The target is an N-acetyltransferase domain-containing protein, or possibly one domain of it. Its site combines a helix face, a strand and neighbouring loops, one of them near the end of the chain.

Target sequence: MEIPIKIIQASKSDLPEIGALQTSSFPAEKQQLSHILEESIRKCADTFLLARDENQLLGYILSSPQSDNPQCLKVHSLVIESDHQRQGLGTLLLAALKEVAVELDYKGIRLESPDELLSYFEMNGFVDEEATLLYATSQGYSMIWFNPFYLEEQ

Starting minibinder: SSDEIRAIMFRLLDFLSANEKDSVAVQGMSREELVEFIREKGFSDDPEELNALVDMAESLRRRREAARQ

Folding the sequences together gives this model.
Amino acid sequence: MEIPIKIIQASKSDLPEIGALQTSSFPAEKQQLSHILEESIRKCADTFLLARDENQLLGYILSSPQSDNPQCLKVHSLVIESDHQRQGLGTLLLAALKEVAVELDYKGIRLESPDELLSYFEMNGFVDEEATLLYATSQGYSMIWFNPFYLEEQ
Amino acid sequence: SSDEIRAIMFRLLDFLSANEKDSVAVQGMSREELVEFIREKGFSDDPEELNALVDMAESLRRRREAARQ
Repeated sequence: MEIPIKIIQASKSDLPEIGALQTSSFPAEKQQLSHILEESIRKCADTFLLARDENQLLGYILSSPQSDNPQCLKVHSLVIESDHQRQGLGTLLLAALKEVAVELDYKGIRLESPDELLSYFEMNGFVDEEATLLYATSQGYSMIWFNPFYLEEQ
Repeated sequence: SSDEIRAIMFRLLDFLSANEKDSVAVQGMSREELVEFIREKGFSDDPEELNALVDMAESLRRRREAARQ
């Protein structure tokens, strides 16, 4: 049975559902404050994507241009509602973000992967970046997906 | 179906992301060359799928070029 899932940009009206999903997914100290989420929507809605069906928010991917390398997007959060995990929603959100990165001409998409998700992100086309200091940040592996249509100027 | 074609497109994007020589080569290809490339690499043999995949690739290229202006 097909479930009609839509990928859309986040808007302010989505904040209550985003907040609820964040609350059920993370301990309080790891949650983004609501005004930070609202600012992300205002500044970077193009790269803040939601997966939803007609009834509920199923997941989201929060990303924005990397501050010290704005040619690349940085994924800050990828969250899937617990009852819908392992059903390909994370892959769908990553695929949607890849389309956005190509359309907006970003060089690539970067993220930090914990050890247990390294194979998952590798299956989604991400590679471990050269010369990572694996333990320097205590945040895991730095990985990147390159935009194949990105044209180097010069 | 639309979902199947989109899944093939993402596999193609990931392949090109991992293969710099091919990604550079496809940027200069004509429509006919793109069709043959996709067929030769084994992503699809169905003419309808091939046309849809190339339409998507050309559309992304055009939007990117417009965004750079």

Every verdict on binding here comes from a prediction, and the structures too are computed rather than measured.

The binder has 69 residues, so any higher residue number belongs to the target. Binder helix 1 presents F10, L13, D14, L16 and S17, helix 2 adds Q27, and helix 4 supplies L60, R63, R64 and R68. Each variant is built on and compared with the working design, the best one so far.

## F10V and S17L

Do F10V and S17L make this binder stickier to the target?

Prediction: No, less sticky. Binder F10 rests against target A95 and E99, while S17 touches W145 and hydrogen-bonds to the F146 backbone. The variant has no reliable pose. Valine offers less surface and leucine lacks a hydroxyl, so either could be responsible.

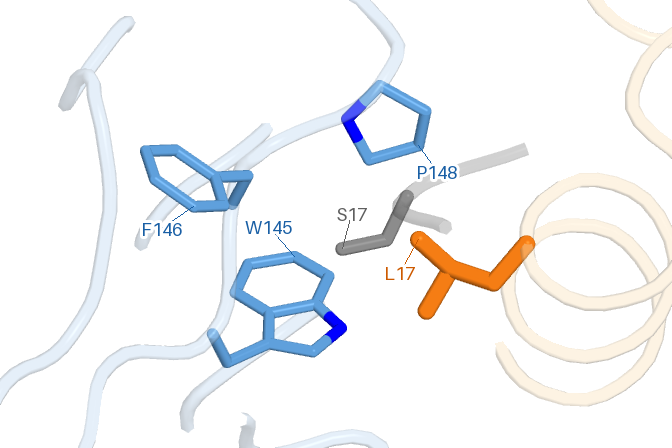
S17L near target W145, F146 and P148, with the old side chain gray, the new one orange and target residues blue. Here and below, any dashes link polar atoms that lie close in one sampled model; only those that persist from model to model count as bonds in the text.

## L13P

Does L13P make this a better binder?

Prediction: No, a worse one. Binder L13 lies against target F149, and with proline the binder cannot be placed confidently. Proline lacks a backbone amide hydrogen and probably disturbs helix 1.

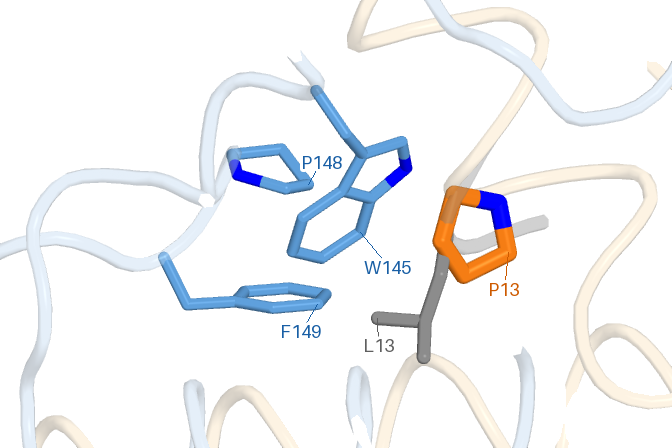
L13P beside target W145, P148 and F149.

## L13Y

How does L13Y affect recognition of the target?

Prediction: Recognition suffers. Leucine's contact with target F149 gives way to an uncertain pose. Tyrosine's rigid ring and polar tip may fit this hydrophobic spot poorly.

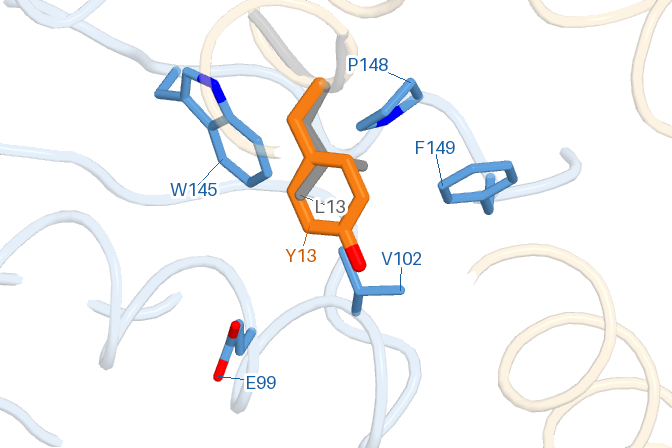
L13Y among target V102, W145, P148 and F149.

## S17E and R64K

Should the variant with S17E and R64K bind worse than the working design?

Prediction: Yes, worse. Binder R64 touches target D105, F149 and L151 and hydrogen-bonds to the F149 backbone, as S17 does to that of F146. Both bonds may be at risk, but no dependable pose emerges, and the effects cannot be separated.

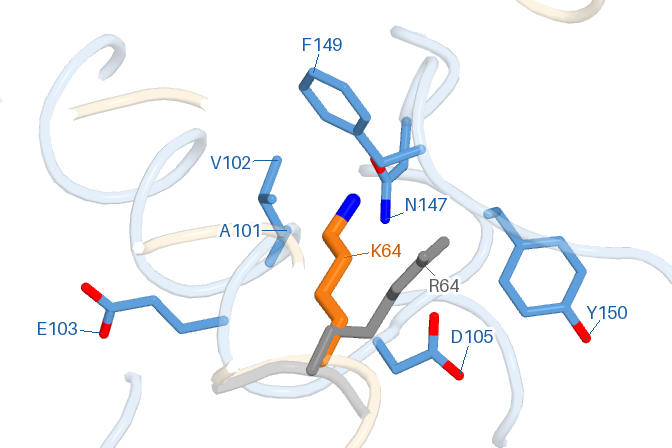
R64K laid onto the earlier pose, near target D105 and F149.

## D14F and S17E

Do D14F and S17E make the binder stickier?

Prediction: No, less sticky. Binder D14 forms a salt bridge with target K98 and a hydrogen bond with W145. Phenylalanine's side chain can make neither, and glutamate may crowd serine's place beside W145. The variant's placement is unresolved.

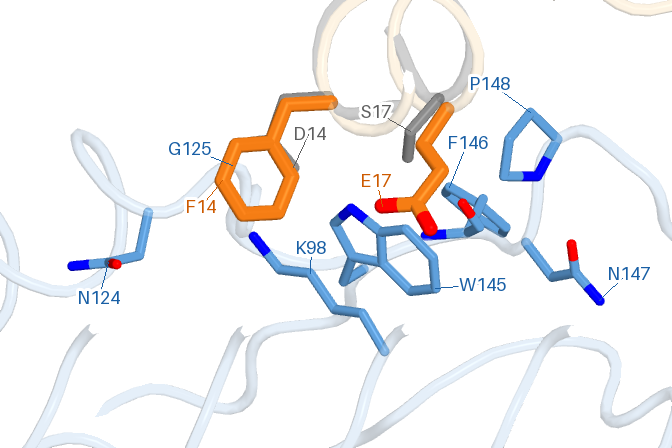
D14F and S17E on the earlier pose, with target K98, W145 and F146.

## R64S

Does R64S make this a better binder?

Prediction: Yes, a far better one. Serine gives up arginine's contacts with target F149 and L151, instead touching V102 and hydrogen-bonding to its backbone and to D105. Elsewhere, binder F10 gains contact with target K98, R61 with F149, and A67 with L104. The smaller residue may let helix 4 settle more snugly. R64S joins the working design.

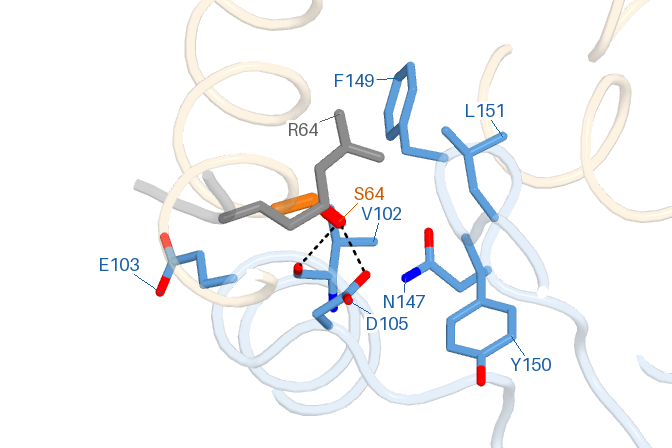
R64S amid target V102, D105, F149 and L151.

## D14I

What does D14I do to recognition?

Prediction: Recognition suffers badly. Binder D14 pairs with target K98, hydrogen-bonds to W145 and touches G125, whereas the variant finds no convincing pose. Isoleucine has neither a charge nor a hydrogen-bond acceptor in its side chain, which suggests that those polar links matter.

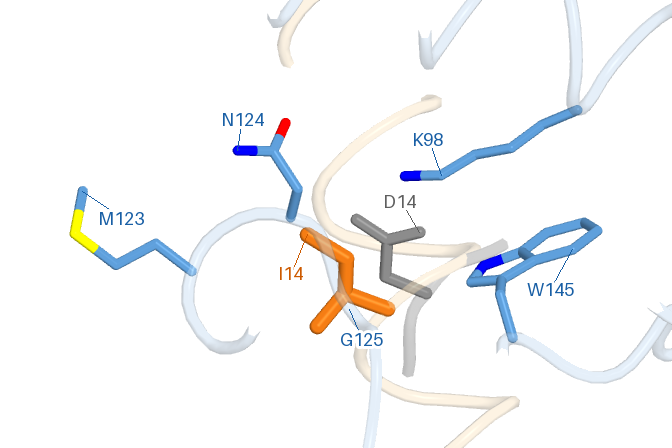
D14I overlaid on the earlier pose, near target K98, G125 and W145.

## R63K

Should the R63K variant bind worse than the working design?

Prediction: No, it should bind better. Arginine and lysine both lean against target E103 and form a salt bridge with it, so the contacts do not explain the gain. R63K is carried forward.

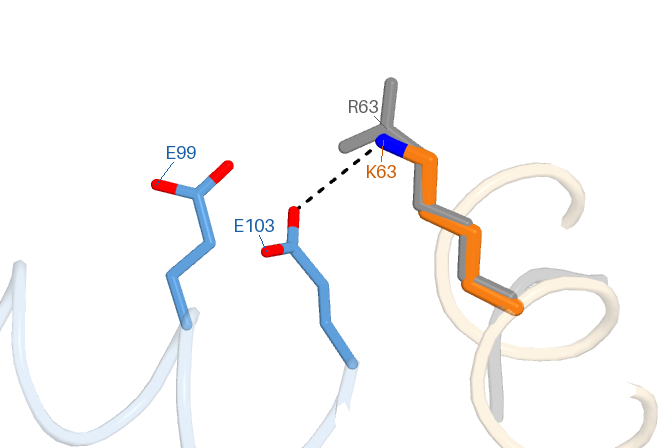
R63K with target E99 and E103.

## L13M

Does L13M make the binder stickier?

Prediction: No, less sticky. Methionine keeps target F149 and also reaches P148, while binder Q27 gains a bond to the Y150 backbone and A57 meets F149. However, binder F10 loses E99, and S64 loses its bond to the V102 backbone. Those losses, or methionine's flexibility, may outweigh the additions.

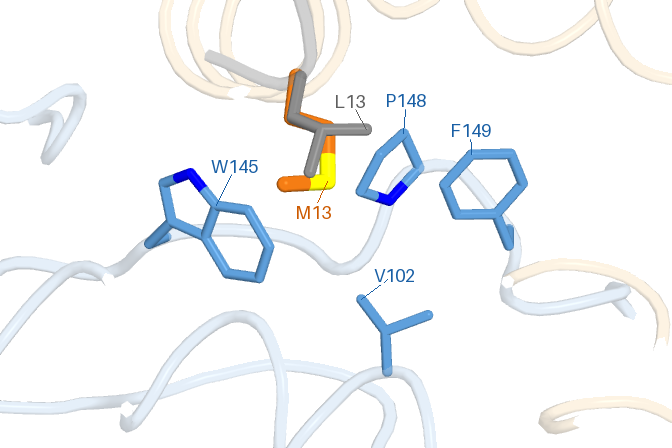
L13M beside target P148 and F149.

## R68Y

Does R68Y make this a better binder?

Prediction: No, a far worse one. At the end of helix 4, binder R68 forms a salt bridge with target D105, touches it and L151, and hydrogen-bonds to the F149 backbone. Tyrosine retains only the L151 contact, so the missing polar links are the likely cost.

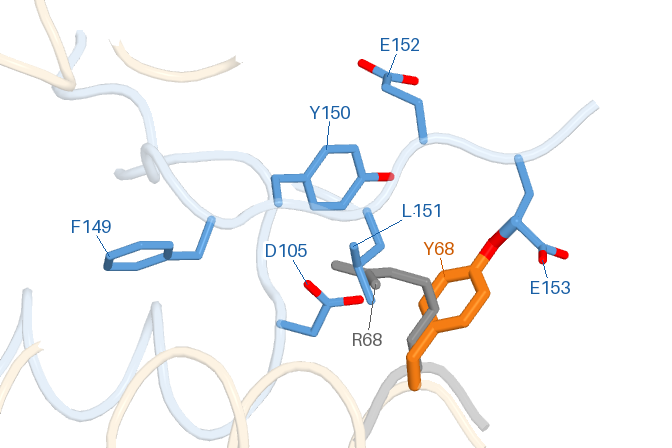
R68Y near target D105, F149 and L151.

## S23R and L60Y

How do S23R and L60Y affect recognition?

Prediction: Recognition improves. In binder helix 2, S23R trades a hydrogen bond to the target's P148 backbone for packing against F146 and P148. Binder Y60 keeps leucine's contacts with V102 and F149, adds E99 and E103, and hydrogen-bonds to E99. A ring tipped with a hydroxyl plausibly suits this partly hydrophobic, partly acidic patch.

Binder L13 also gains target P148, D14 gains N124, and S17 bonds to the G125 backbone, although S64 lets go of V102. Neither mutation can be credited alone, and both enter the working design.

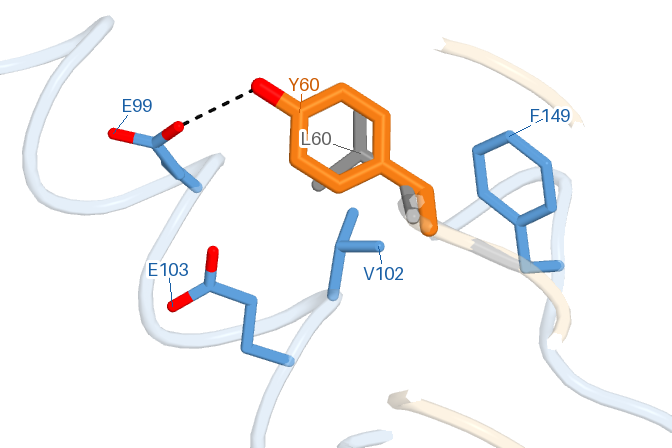
L60Y among target E99, V102, E103 and F149.

## L13F and S64H

Should the variant with L13F and S64H bind worse than the working design?

Prediction: Yes, far worse. Phenylalanine keeps leucine's contacts with target P148 and F149. Histidine keeps the hydrogen bond to D105 and adds packing against D105 and F149. Yet binder K63 loses its packing with E103, A67 leaves L104, and R68 loses its bond to the F149 backbone. Extra bulk at either position may displace helix 4.

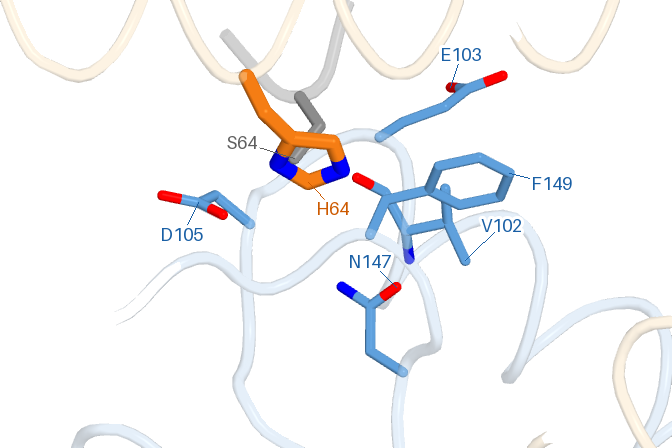
S64H beside target V102, D105 and F149.

## A18S

Does A18S make the binder stickier?

Prediction: No, about equally sticky. Binder A18, in helix 1, only grazes target G125 and V127. Serine hydrogen-bonds to the G125 backbone, perhaps gaining no more than it gives up in bonds to water. The working design keeps alanine.

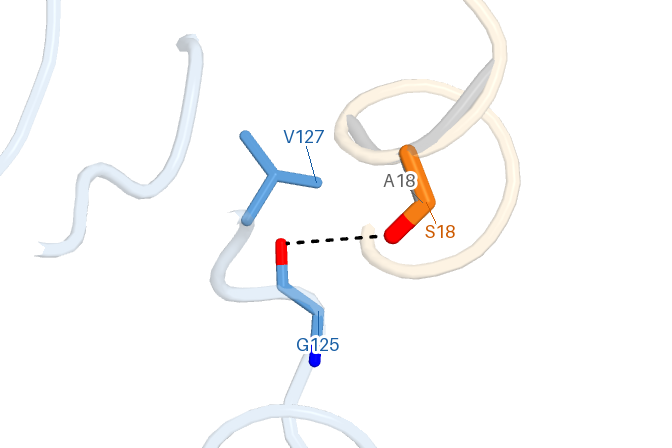
A18S with target G125 and V127.

## A18H and Y60D

Do A18H and Y60D make this a better binder?

Prediction: No, a much worse one. The variant has no trustworthy pose. Aspartate removes the ring that covered target V102 and F149 and may repel E99 and E103. Histidine could also crowd G125 and V127, so the blame cannot be assigned.

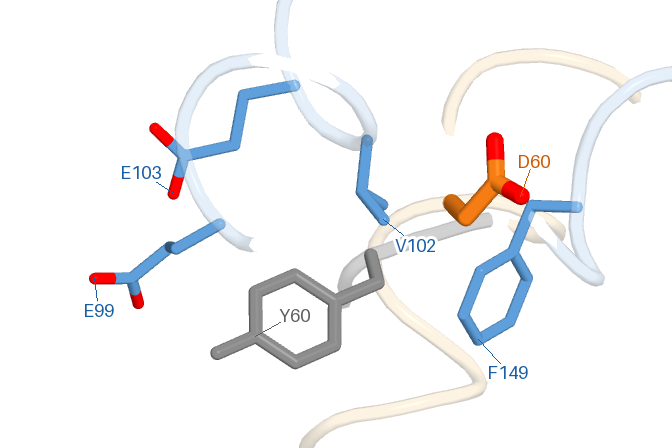
Y60D laid onto the earlier pose, with target E99, V102, E103 and F149.

## S17W

What effect does S17W have on recognition?

Prediction: Recognition suffers greatly. Binder S17 nestles against target W145 and F146 and hydrogen-bonds to the backbones of G125 and F146. Tryptophan leaves the pose uncertain, probably because it is too large and cannot reproduce those bonds.

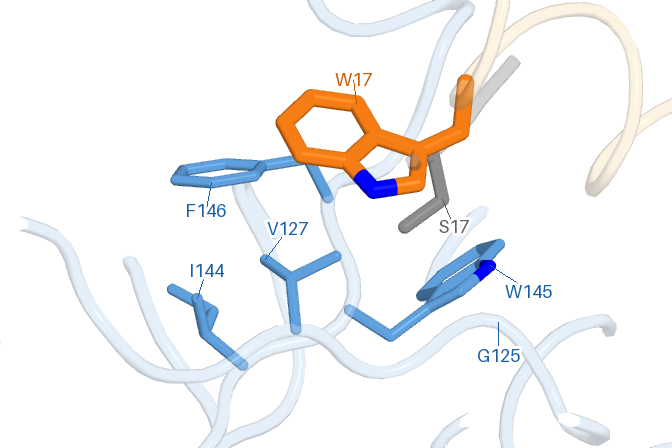
S17W near target G125, W145 and F146.

## S17E and Q27R

Should the variant with S17E and Q27R bind worse than the working design?

Prediction: Yes, much worse. Binder Q27 touches target L151 and hydrogen-bonds to the backbones of P148 and Y150, while S17 bonds to those of G125 and F146. Longer, charged side chains could upset either arrangement, but there is no reliable pose to show which.

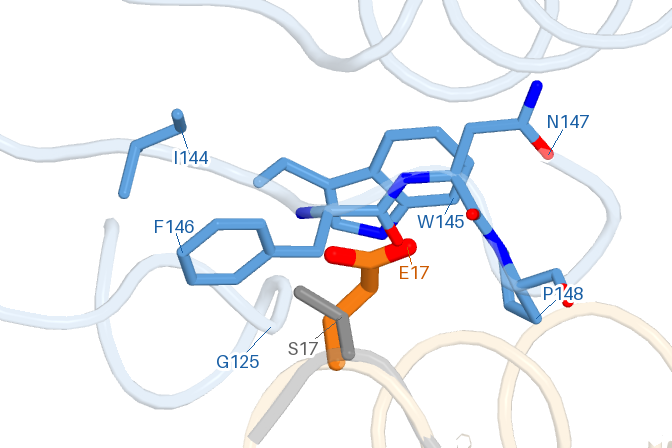
S17E on the earlier pose, beside target G125, W145 and F146.

## What this target wants

The best design carries S23R, L60Y, R63K and R64S. It has a confidently modelled interface and is predicted to bind far better than the start.

Final sequence: SSDEIRAIMFRLLDFLSANEKDRVAVQGMSREELVEFIREKGFSDDPEELNALVDMAESYRRKSEAARQ

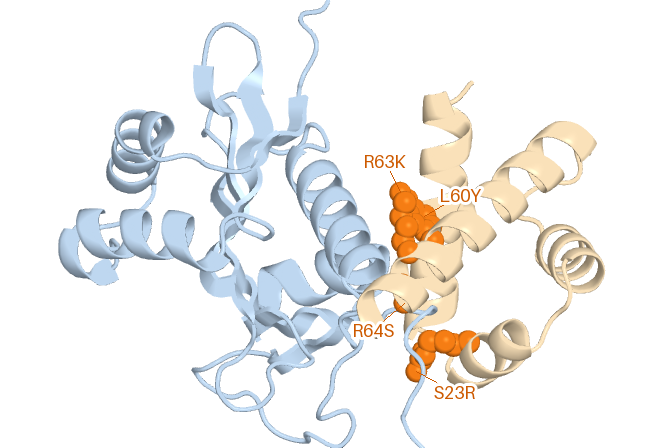
The final complex, with the target pale blue, the binder pale orange and side chains that differ from the start as orange spheres.

In binder helix 1, the predictions favor aspartate at 14 for target K98 and W145, and a small hydrogen-bonding serine at 17 for the target backbone. Leucine at 13 suits P148 and F149 better than proline, tyrosine or methionine, while F10 covers the target helix.

In helix 4, they favor little serine over arginine at 64, lysine at 63 opposite target E103, and arginine at 68 opposite D105. Tyrosine at 60 and arginine at 23 in helix 2 are favored as a pair, with Q27 supplying hydrogen bonds to the target loop.

The predictions argue against a hydrophobic residue at 14, bulk at 17 and tyrosine at 68. Negative charge at 60 and added bulk at 64 also look risky, though Y60D and S64H each appear only alongside another mutation.